The target is a HEPN domain-containing protein from Pyrobaculum.

Target sequence: MPPVHPKWLERHVRHMEEALRGAERGDAQWACYNAYVAVRALLMGLQGYDPYAPLPLLTALPSLVKKVVGNPAEGVLECAYCLERRLHDPDAVKCVKCADVISQALFPASTQWAR

Starting nanobody, numbered sequentially along the chain: QVQLVESGGGLVQPGGSLRLSCAASGFTFTSYTIRAMGWFRQAPGQGLEAVAAISLITGITYYADSVKGRFTISRDNSKNTLYLQMNSLRAEDTAVYYCAAARVPALSLPQYFDYWGQGTLVTVSS

Structure prediction before any mutation:
């Protein structure tokens, strides 16, 4: 797996921290927004996108996950749909959980997982 | 402040067993701030090798081929402690063993581990 630019990793981590803080204080909208952005940051990094370039037009999250992972497990794809839907119908616990499931799949050293 | 403290290293005969412990502070295993933990080792004159790791989110584990069937990673959330049970030890297992923690769910790539313990020496010798 190609290395992710440190700026994308920093953005992922900081937004996940904000998502967790939002969940802790009951701010579901903030939690879901930050969980979504955290996952997108990781996906951008894995594609080698320049972290200092202007952001591209938004591709739907499930499509972006398929593009990066290829053949994502059903649960991973379901989490991508969930995280995008929850921007408009927030549920802090679901958003954080879905972000974790997707993030886990994005570090796919799959031979390491199977063993 | 995240801190990781290893213990349980020592001198052991080939074929023997040791259990390493890694006491974590500054976070809890169930808070999601740390998403993976693992054990790395470095033998004299060699590079760093991933030994075993576990996702704190999913429980999925990684083991290096050289240790599969002999080593077992586990955790105790109530004690905030990570373990490595090492059985059937061999001379080539001699190394300094490090506990490490990652804010991303990477299991074998040391560049993604943000926090490291000071290490505990394991010597396997007759």
């Amino acid at each position: 797996m190609p290395p992710v630019h440190p700026k994308w990793l920093e953005r992922h981590v900081r937004h996940m921290e904000e998502a967790l803080r939002g969940a802790e204080r009951g701010d579901a909208q903030w939690a879901c927004y930050n969980a979504y952005v955290a996952v997108r940051a990781l996906l951008m990094g894995l594609q080698g996108y320049d972290p200092y370039a202007p952001l591209p037009l938004l591709t739907a999250l499930p499509s972006l996950v398929k593009k990066v992972v290829g053949n994502p497990a059903e649960g991973v794809l379901e989490c991508a749909y969930c995280l995008e839907r929850r921007l408009h119908d927030p549920d802090a616990v679901k958003c954080v959980k879905c972000a974790d499931v997707i993030s886990q799949a994005l570090f796919p050293a799959s031979t390491q997982w199977a063993r | 402040q995240v801190q990781l403290v290893e213990s349980g290293g020592g001198l052991v005969q080939p074929g023997g067993s040791l259990r390493l412990s890694c006491a974590a502070s500054g976070f809890t295993f169930t808070s999601y701030t740390i998403r993976a933990m693992g054990w790395f080792r470095q033998a004299p004159g060699q590079g760093l090798e991933a030994v075993a790791a576990i996702s704190l989110i999913t429980g999925i584990t990684y083991y290096a081929d050289s240790v599969k069937g002999r080593f077992t990673i586990s955790r105790d959330n109530s004690k905030n402690t990570l373990y490595l049970q090492m059985n059937s030890l061999r001379a080539e297992d001699t190394a300094v063993y490090y506990c490490a923690a990652a804010r991303v769910p990477a299991l074998s790539l040391p560049q993604y581990f943000d926090y490291w313990g000071q290490g505990t020496l394991v010597t396997v010798s007759s």

All structures and effects on binding described here are computed predictions, not measurements.

Mutant 1 combines p.Thr33Ser, p.Arg35Tyr, p.Leu107Glu and p.Ser108Asn in the nanobody and is predicted to weaken binding greatly. In the starting design, the first baseline, CDR1 Arg35 forms a salt bridge with target Asp100, hydrogen-bonds to His12 and lies against Met16. The mutant cannot be placed reliably. Losing that positive charge is a plausible cause, though four residues change together.

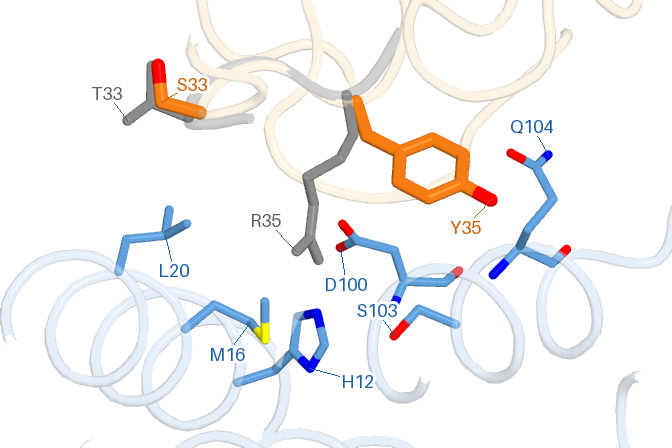
p.Arg35Tyr and p.Thr33Ser on the baseline pose near target His12, Met16 and Asp100, with old side chains gray, new ones orange and target residues blue. Each close-up shows one of several predicted models, with close polar atoms joined by dashes; some don't hold up in repeat predictions, and the text doesn't count them.

Mutant 2 carries p.Leu56Val and p.Thr58Ser in CDR2, and the modelled interaction gets stronger. Binder Thr58 only grazes target Gln104, whereas Ser58, in a shifted pose, makes side-chain and backbone hydrogen bonds to target Asp100. Binder Ile57 gains nonpolar contact with target Leu20 and Val96, as does binder Leu109 with target Phe107. Position 56 has no stable contact either way, but may influence the shift. Both mutations enter the baseline.

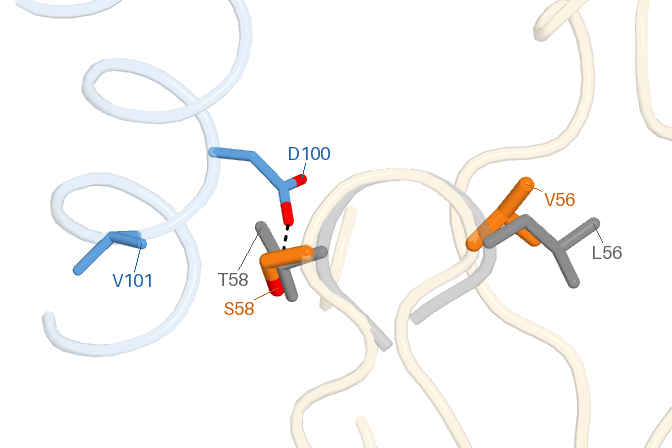
p.Thr58Ser and p.Leu56Val near target Asp100 and Val101, with the old binder laid onto the new pose.

Mutant 3, with p.Ser55His, p.Thr61Val, p.Pro105Ser and p.Tyr112Phe, is strongly disfavored by the calculation. In the baseline, Ser55 hydrogen-bonds to target Asp100, Pro105 rests against target Ser103, Gln104 and Phe107, and Tyr112 meets target Met1, Leu9 and Phe107. No dependable pose emerges, perhaps because histidine crowds the aspartate or serine loosens CDR3.

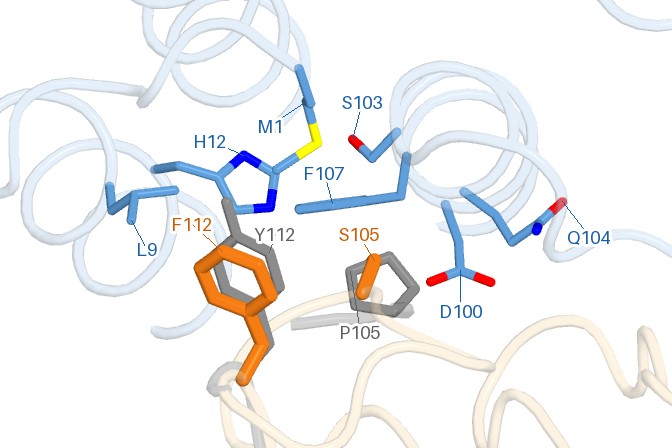
p.Pro105Ser and p.Tyr112Phe on the baseline pose, near target Leu9, Gln104 and Phe107.

In mutant 4, p.Thr61Trp and p.Ala106Ile are predicted to be very damaging. Binder Thr61 has no regular partner, while Ala106 sits against target Phe107. Both replacements add bulk that may not fit, but the mutant's placement is too uncertain to tell.

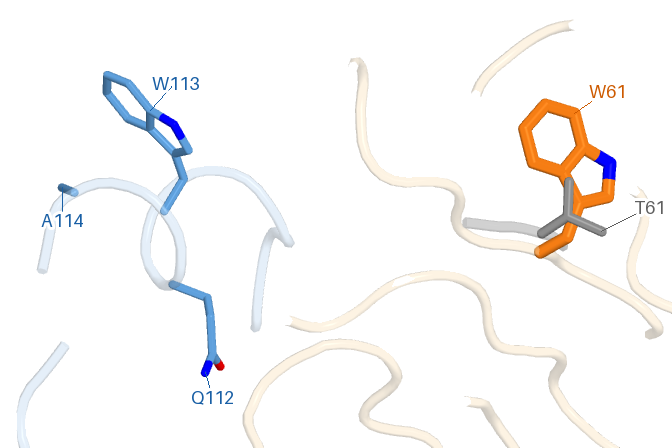
p.Thr61Trp with target Gln112, Trp113 and Ala114.

Mutant 5 has only p.Tyr62Ile, which is predicted to diminish binding sharply. Binder Tyr62 merely brushes target Ala109 and Ser110, so its contacts do not explain why the model no longer settles on a pose.

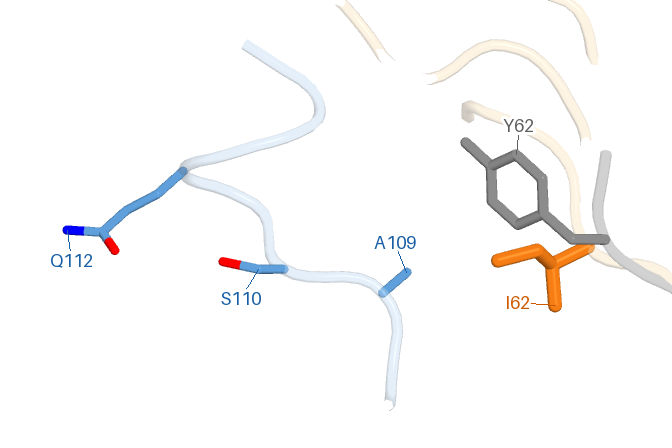
p.Tyr62Ile with target Ala109, Ser110 and Gln112.

With p.Arg35Leu alone in mutant 6, the modelled interaction gets much weaker. No reliable pose remains. Leucine could suit target Met16, but it can neither pair with Asp100 nor hydrogen-bond to His12, suggesting that the arginine's charged end is what matters.

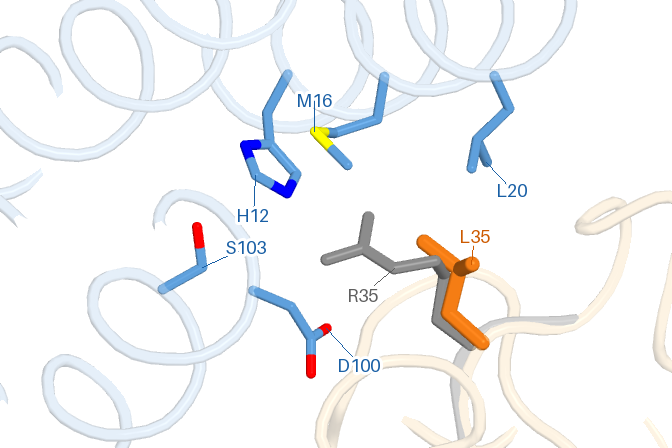
p.Arg35Leu on the baseline pose, near target His12, Met16 and Asp100.

Mutant 7 pairs p.Arg103Asn with p.Pro105Asp in CDR3, and the calculation heavily disfavors it. Baseline Arg103 forms a salt bridge with target Glu10 and touches Val13. Asparagine removes that charge, while aspartate brings a carboxylate to where the proline meets target Phe107. Either could explain the failure to dock convincingly.

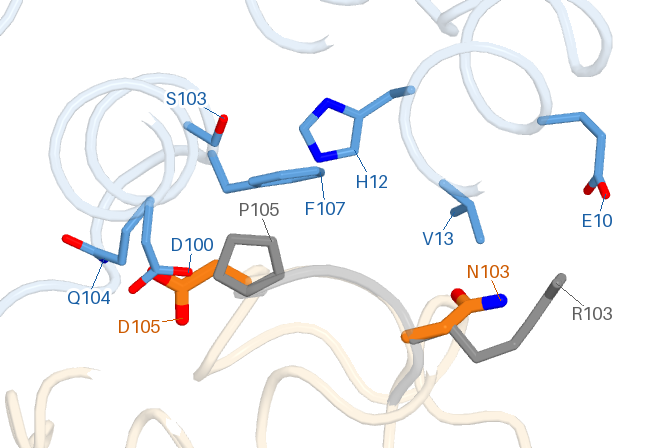
p.Pro105Asp and p.Arg103Asn on the baseline pose, near target Glu10, Val13 and Phe107.

Mutant 8, p.Tyr32Ile in CDR1, is predicted to boost binding greatly. Binder Tyr32 leans on target Leu20, whereas Ile32 has no lasting contact, and binder Leu109 also lets go of target Met1. These losses do not explain the gain; isoleucine may simply suit the loop's shape. The mutation joins the baseline.

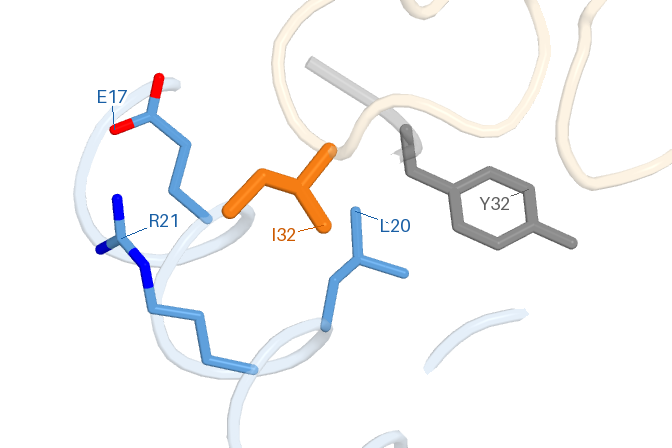
p.Tyr32Ile with target Glu17, Leu20 and Arg21.

Mutant 9 introduces p.Ile60Val and p.Phe113Tyr and is predicted to weaken binding. Binder Ile60 spans target Val101 and Gln104, but the shorter valine reaches only Gln104. Position 113 has no stable contact before or after. The lost nonpolar contact may be the cost in this background.

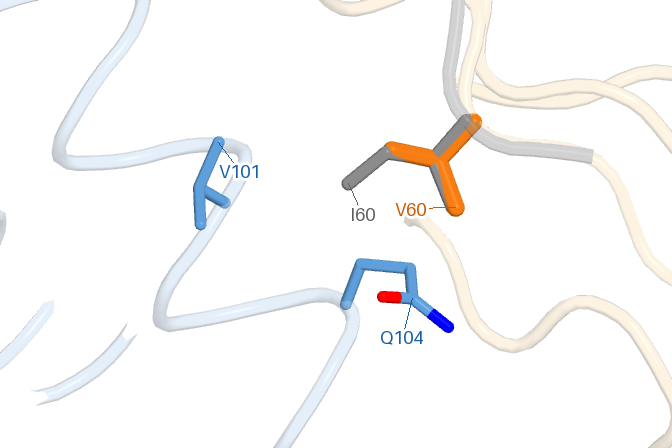
p.Ile60Val with target Val101 and Gln104.

For mutant 10, p.Ile32Leu, p.Arg35Lys, p.Ser55Ile and p.Arg103Leu make the modelled interaction far weaker. Binder Arg35 and Ser55 both engage target Asp100 in the baseline. Lysine keeps the charge without arginine's hydrogen-bonding geometry, and isoleucine has no hydroxyl. With four mutations and no trustworthy pose, the cause stays open.

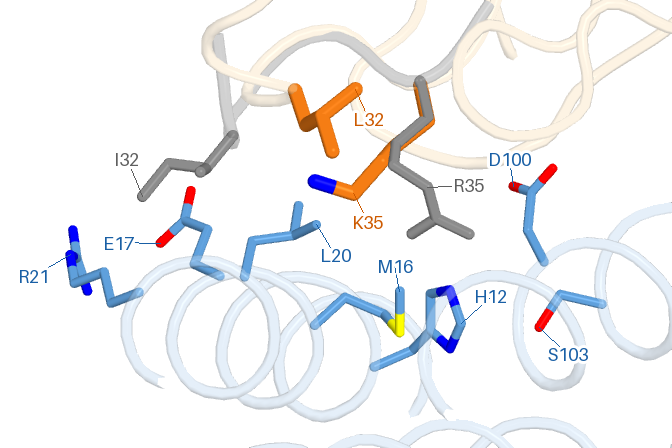
p.Arg35Lys and p.Ile32Leu on the baseline pose, near target His12, Leu20 and Asp100.

Mutant 11 carries p.Ser55Arg, p.Ile57Glu, p.Ile60Leu and p.Ala106Gly, a set predicted to be highly damaging. Its pose is unresolved. Baseline Ile57 lies against target Leu20, Val96 and Asp100, so glutamate would face nonpolar residues and a like charge, one possible problem among several.

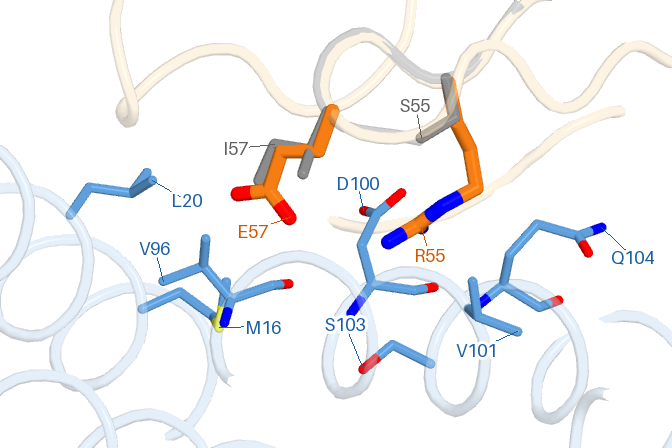
p.Ser55Arg and p.Ile57Glu on the baseline pose, near target Leu20, Val96 and Asp100.

In mutant 12, p.Ala36Ser is predicted to be tolerated, with binding essentially unchanged. The new hydroxyl hydrogen-bonds to target Gln104, where alanine has no partner. Binder Val104 gains contact with target Leu9, while binder Leu109 loses target Phe107, so the effects may cancel. The baseline keeps Ala36.

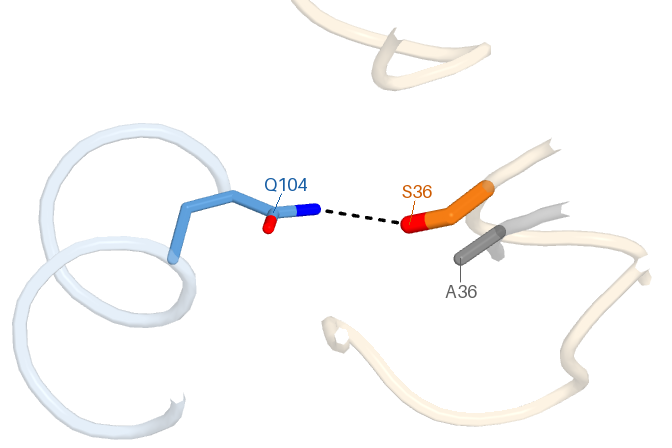
p.Ala36Ser with target Gln104.

Mutant 13 takes p.Ser55Arg and p.Ile60Leu on their own and is predicted to diminish binding severely. The pose shifts, and binder Arg55 hydrogen-bonds to the backbone of target Gln104 and Phe107 in place of serine's bond to Asp100. Binder Ser58 trades target Asp100 for Gln104, binder Ile57 leaves target Leu20, and Leu60 only skims target Gln104. The new contacts apparently cannot replace those around the aspartate.

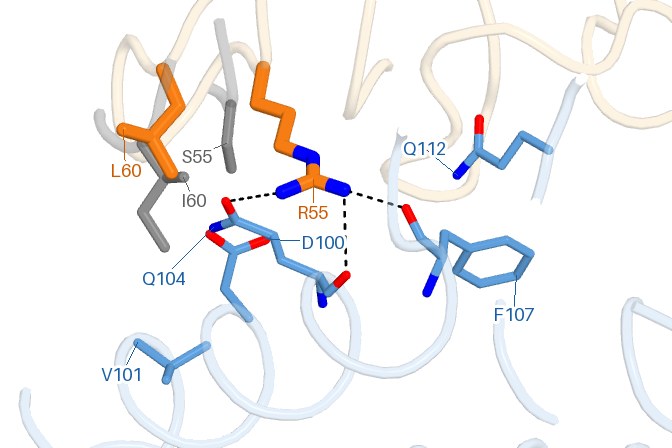
p.Ser55Arg and p.Ile60Leu with target Asp100, Val101, Gln104 and Phe107.

Mutant 14 combines p.Ala36Ser, p.Ile60Val, p.Ser108Arg and p.Phe113Tyr and is predicted to strengthen binding. Binder Ser36 and Ser55 both gain hydrogen bonds to target Gln104, and Val60 keeps target Val101, unlike in mutant 9. This may outweigh binder Ala106 easing off target Phe107 and binder Arg103 approaching the like charge of target Arg115. Binder Arg108, the only previously untried change, just grazes target Pro108 and cannot be credited alone. All four enter the baseline.

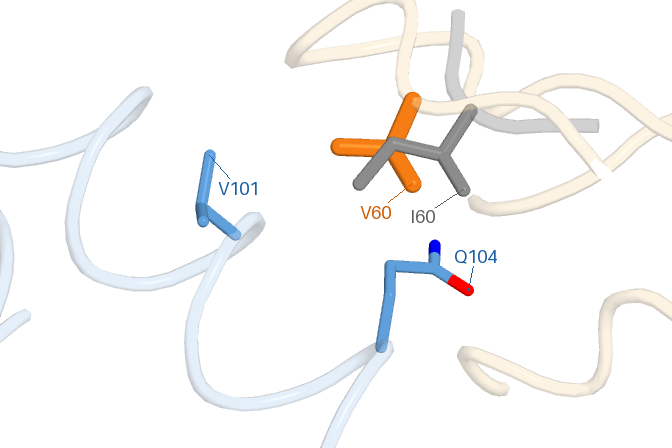
p.Ile60Val with target Val101 and Gln104.

Mutant 15 brings p.Val60Ala, p.Arg108Lys, p.Tyr112His and p.Asp114Asn, and the modelled interaction gets much weaker. Neutral Asn114 loses the salt bridge to target Arg115. His112 keeps target Phe107 and Trp113 but not the tyrosine's contacts with Thr111 and Arg115. Ala60 falls short of target Val101, and binder Ser36 loses its bond to target Gln104. A new salt bridge from binder Arg103 to target Glu17 seems insufficient compensation.

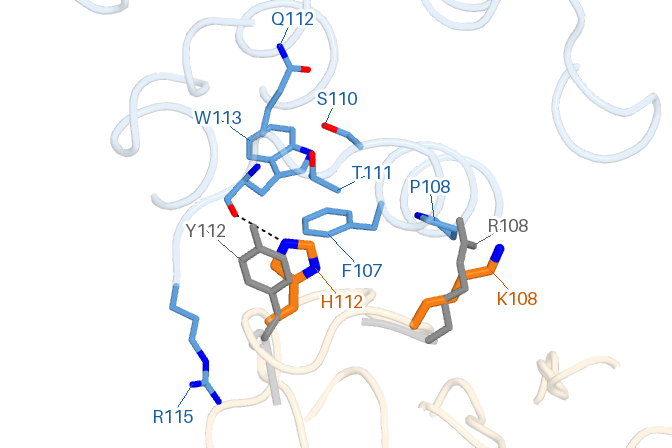
p.Tyr112His and p.Arg108Lys with target Phe107, Pro108, Thr111, Trp113 and Arg115.

Mutant 16, with p.Ser36Gln, p.Ile57Asp, p.Ala106Phe and p.Leu107Ile, is strongly disfavored by the calculation. No credible pose results. As in mutant 11, an acid replaces the isoleucine beside target Leu20, Val96 and Asp100. Larger residues at binder positions 36 and 106 might also crowd target Gln104.

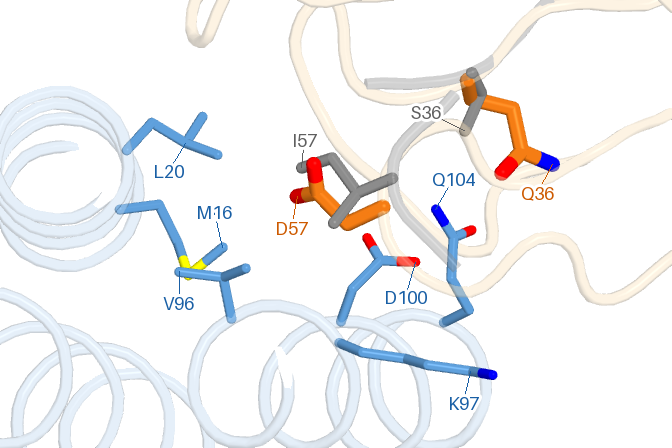
p.Ile57Asp and p.Ser36Gln on the baseline pose, near target Leu20, Val96, Asp100 and Gln104.

Mutant 17, p.Ser55Thr, is predicted to weaken binding greatly. Threonine still touches target Gln104 but loses serine's hydrogen bonds to it and to Asp100. Binder Ser36 also loses its bond to Gln104, and Val60 parts from target Val101. The added methyl group probably misaligns the hydroxyl and disturbs its neighbors.

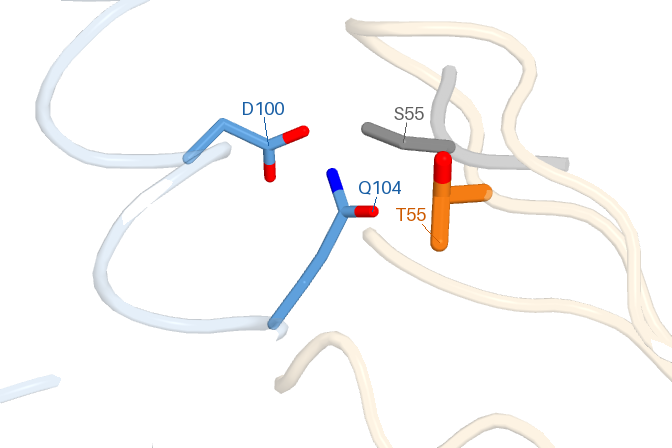
p.Ser55Thr with target Asp100 and Gln104.

The best design overall is mutant 14, which has a confidently modelled interface and is predicted to bind far more strongly than the start. It carries p.Tyr32Ile, p.Ala36Ser, p.Leu56Val, p.Thr58Ser, p.Ile60Val, p.Ser108Arg and p.Phe113Tyr.

Final sequence: QVQLVESGGGLVQPGGSLRLSCAASGFTFTSITIRSMGWFRQAPGQGLEAVAAISVISGVTYYADSVKGRFTISRDNSKNTLYLQMNSLRAEDTAVYYCAAARVPALRLPQYYDYWGQGTLVTVSS

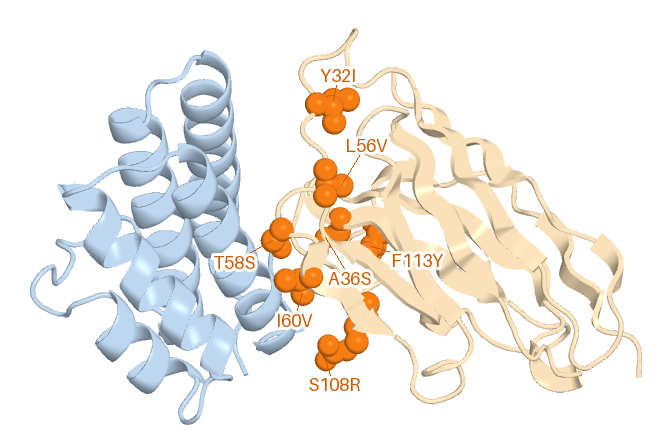
The final complex, with the target pale blue, the binder pale orange and side chains that differ from the start as orange spheres.

The predictions favor a binder that surrounds the target's helical Asp100 and Gln104 with polar partners: arginine at 35 for the salt bridge, and serines at 36, 55 and 58 for hydrogen bonds. Beside these they favor nonpolar side chains, with Ile57 against target Leu20 and Val96, and residue 60 reaching target Val101. In CDR3, the favored design covers target Phe107 with Val104, Pro105, Leu109 and Tyr112, uses that tyrosine to hydrogen-bond to the target's loop backbone, and pairs Asp114 with target Arg115.

The clearest things to avoid, each disfavored alone, are leucine at binder position 35, isoleucine at 62 and even the slight extra bulk of threonine at 55. Acids at 57, polar replacements for Pro105 and large residues at 106 also look unfavorable, though that evidence comes only from combined mutations.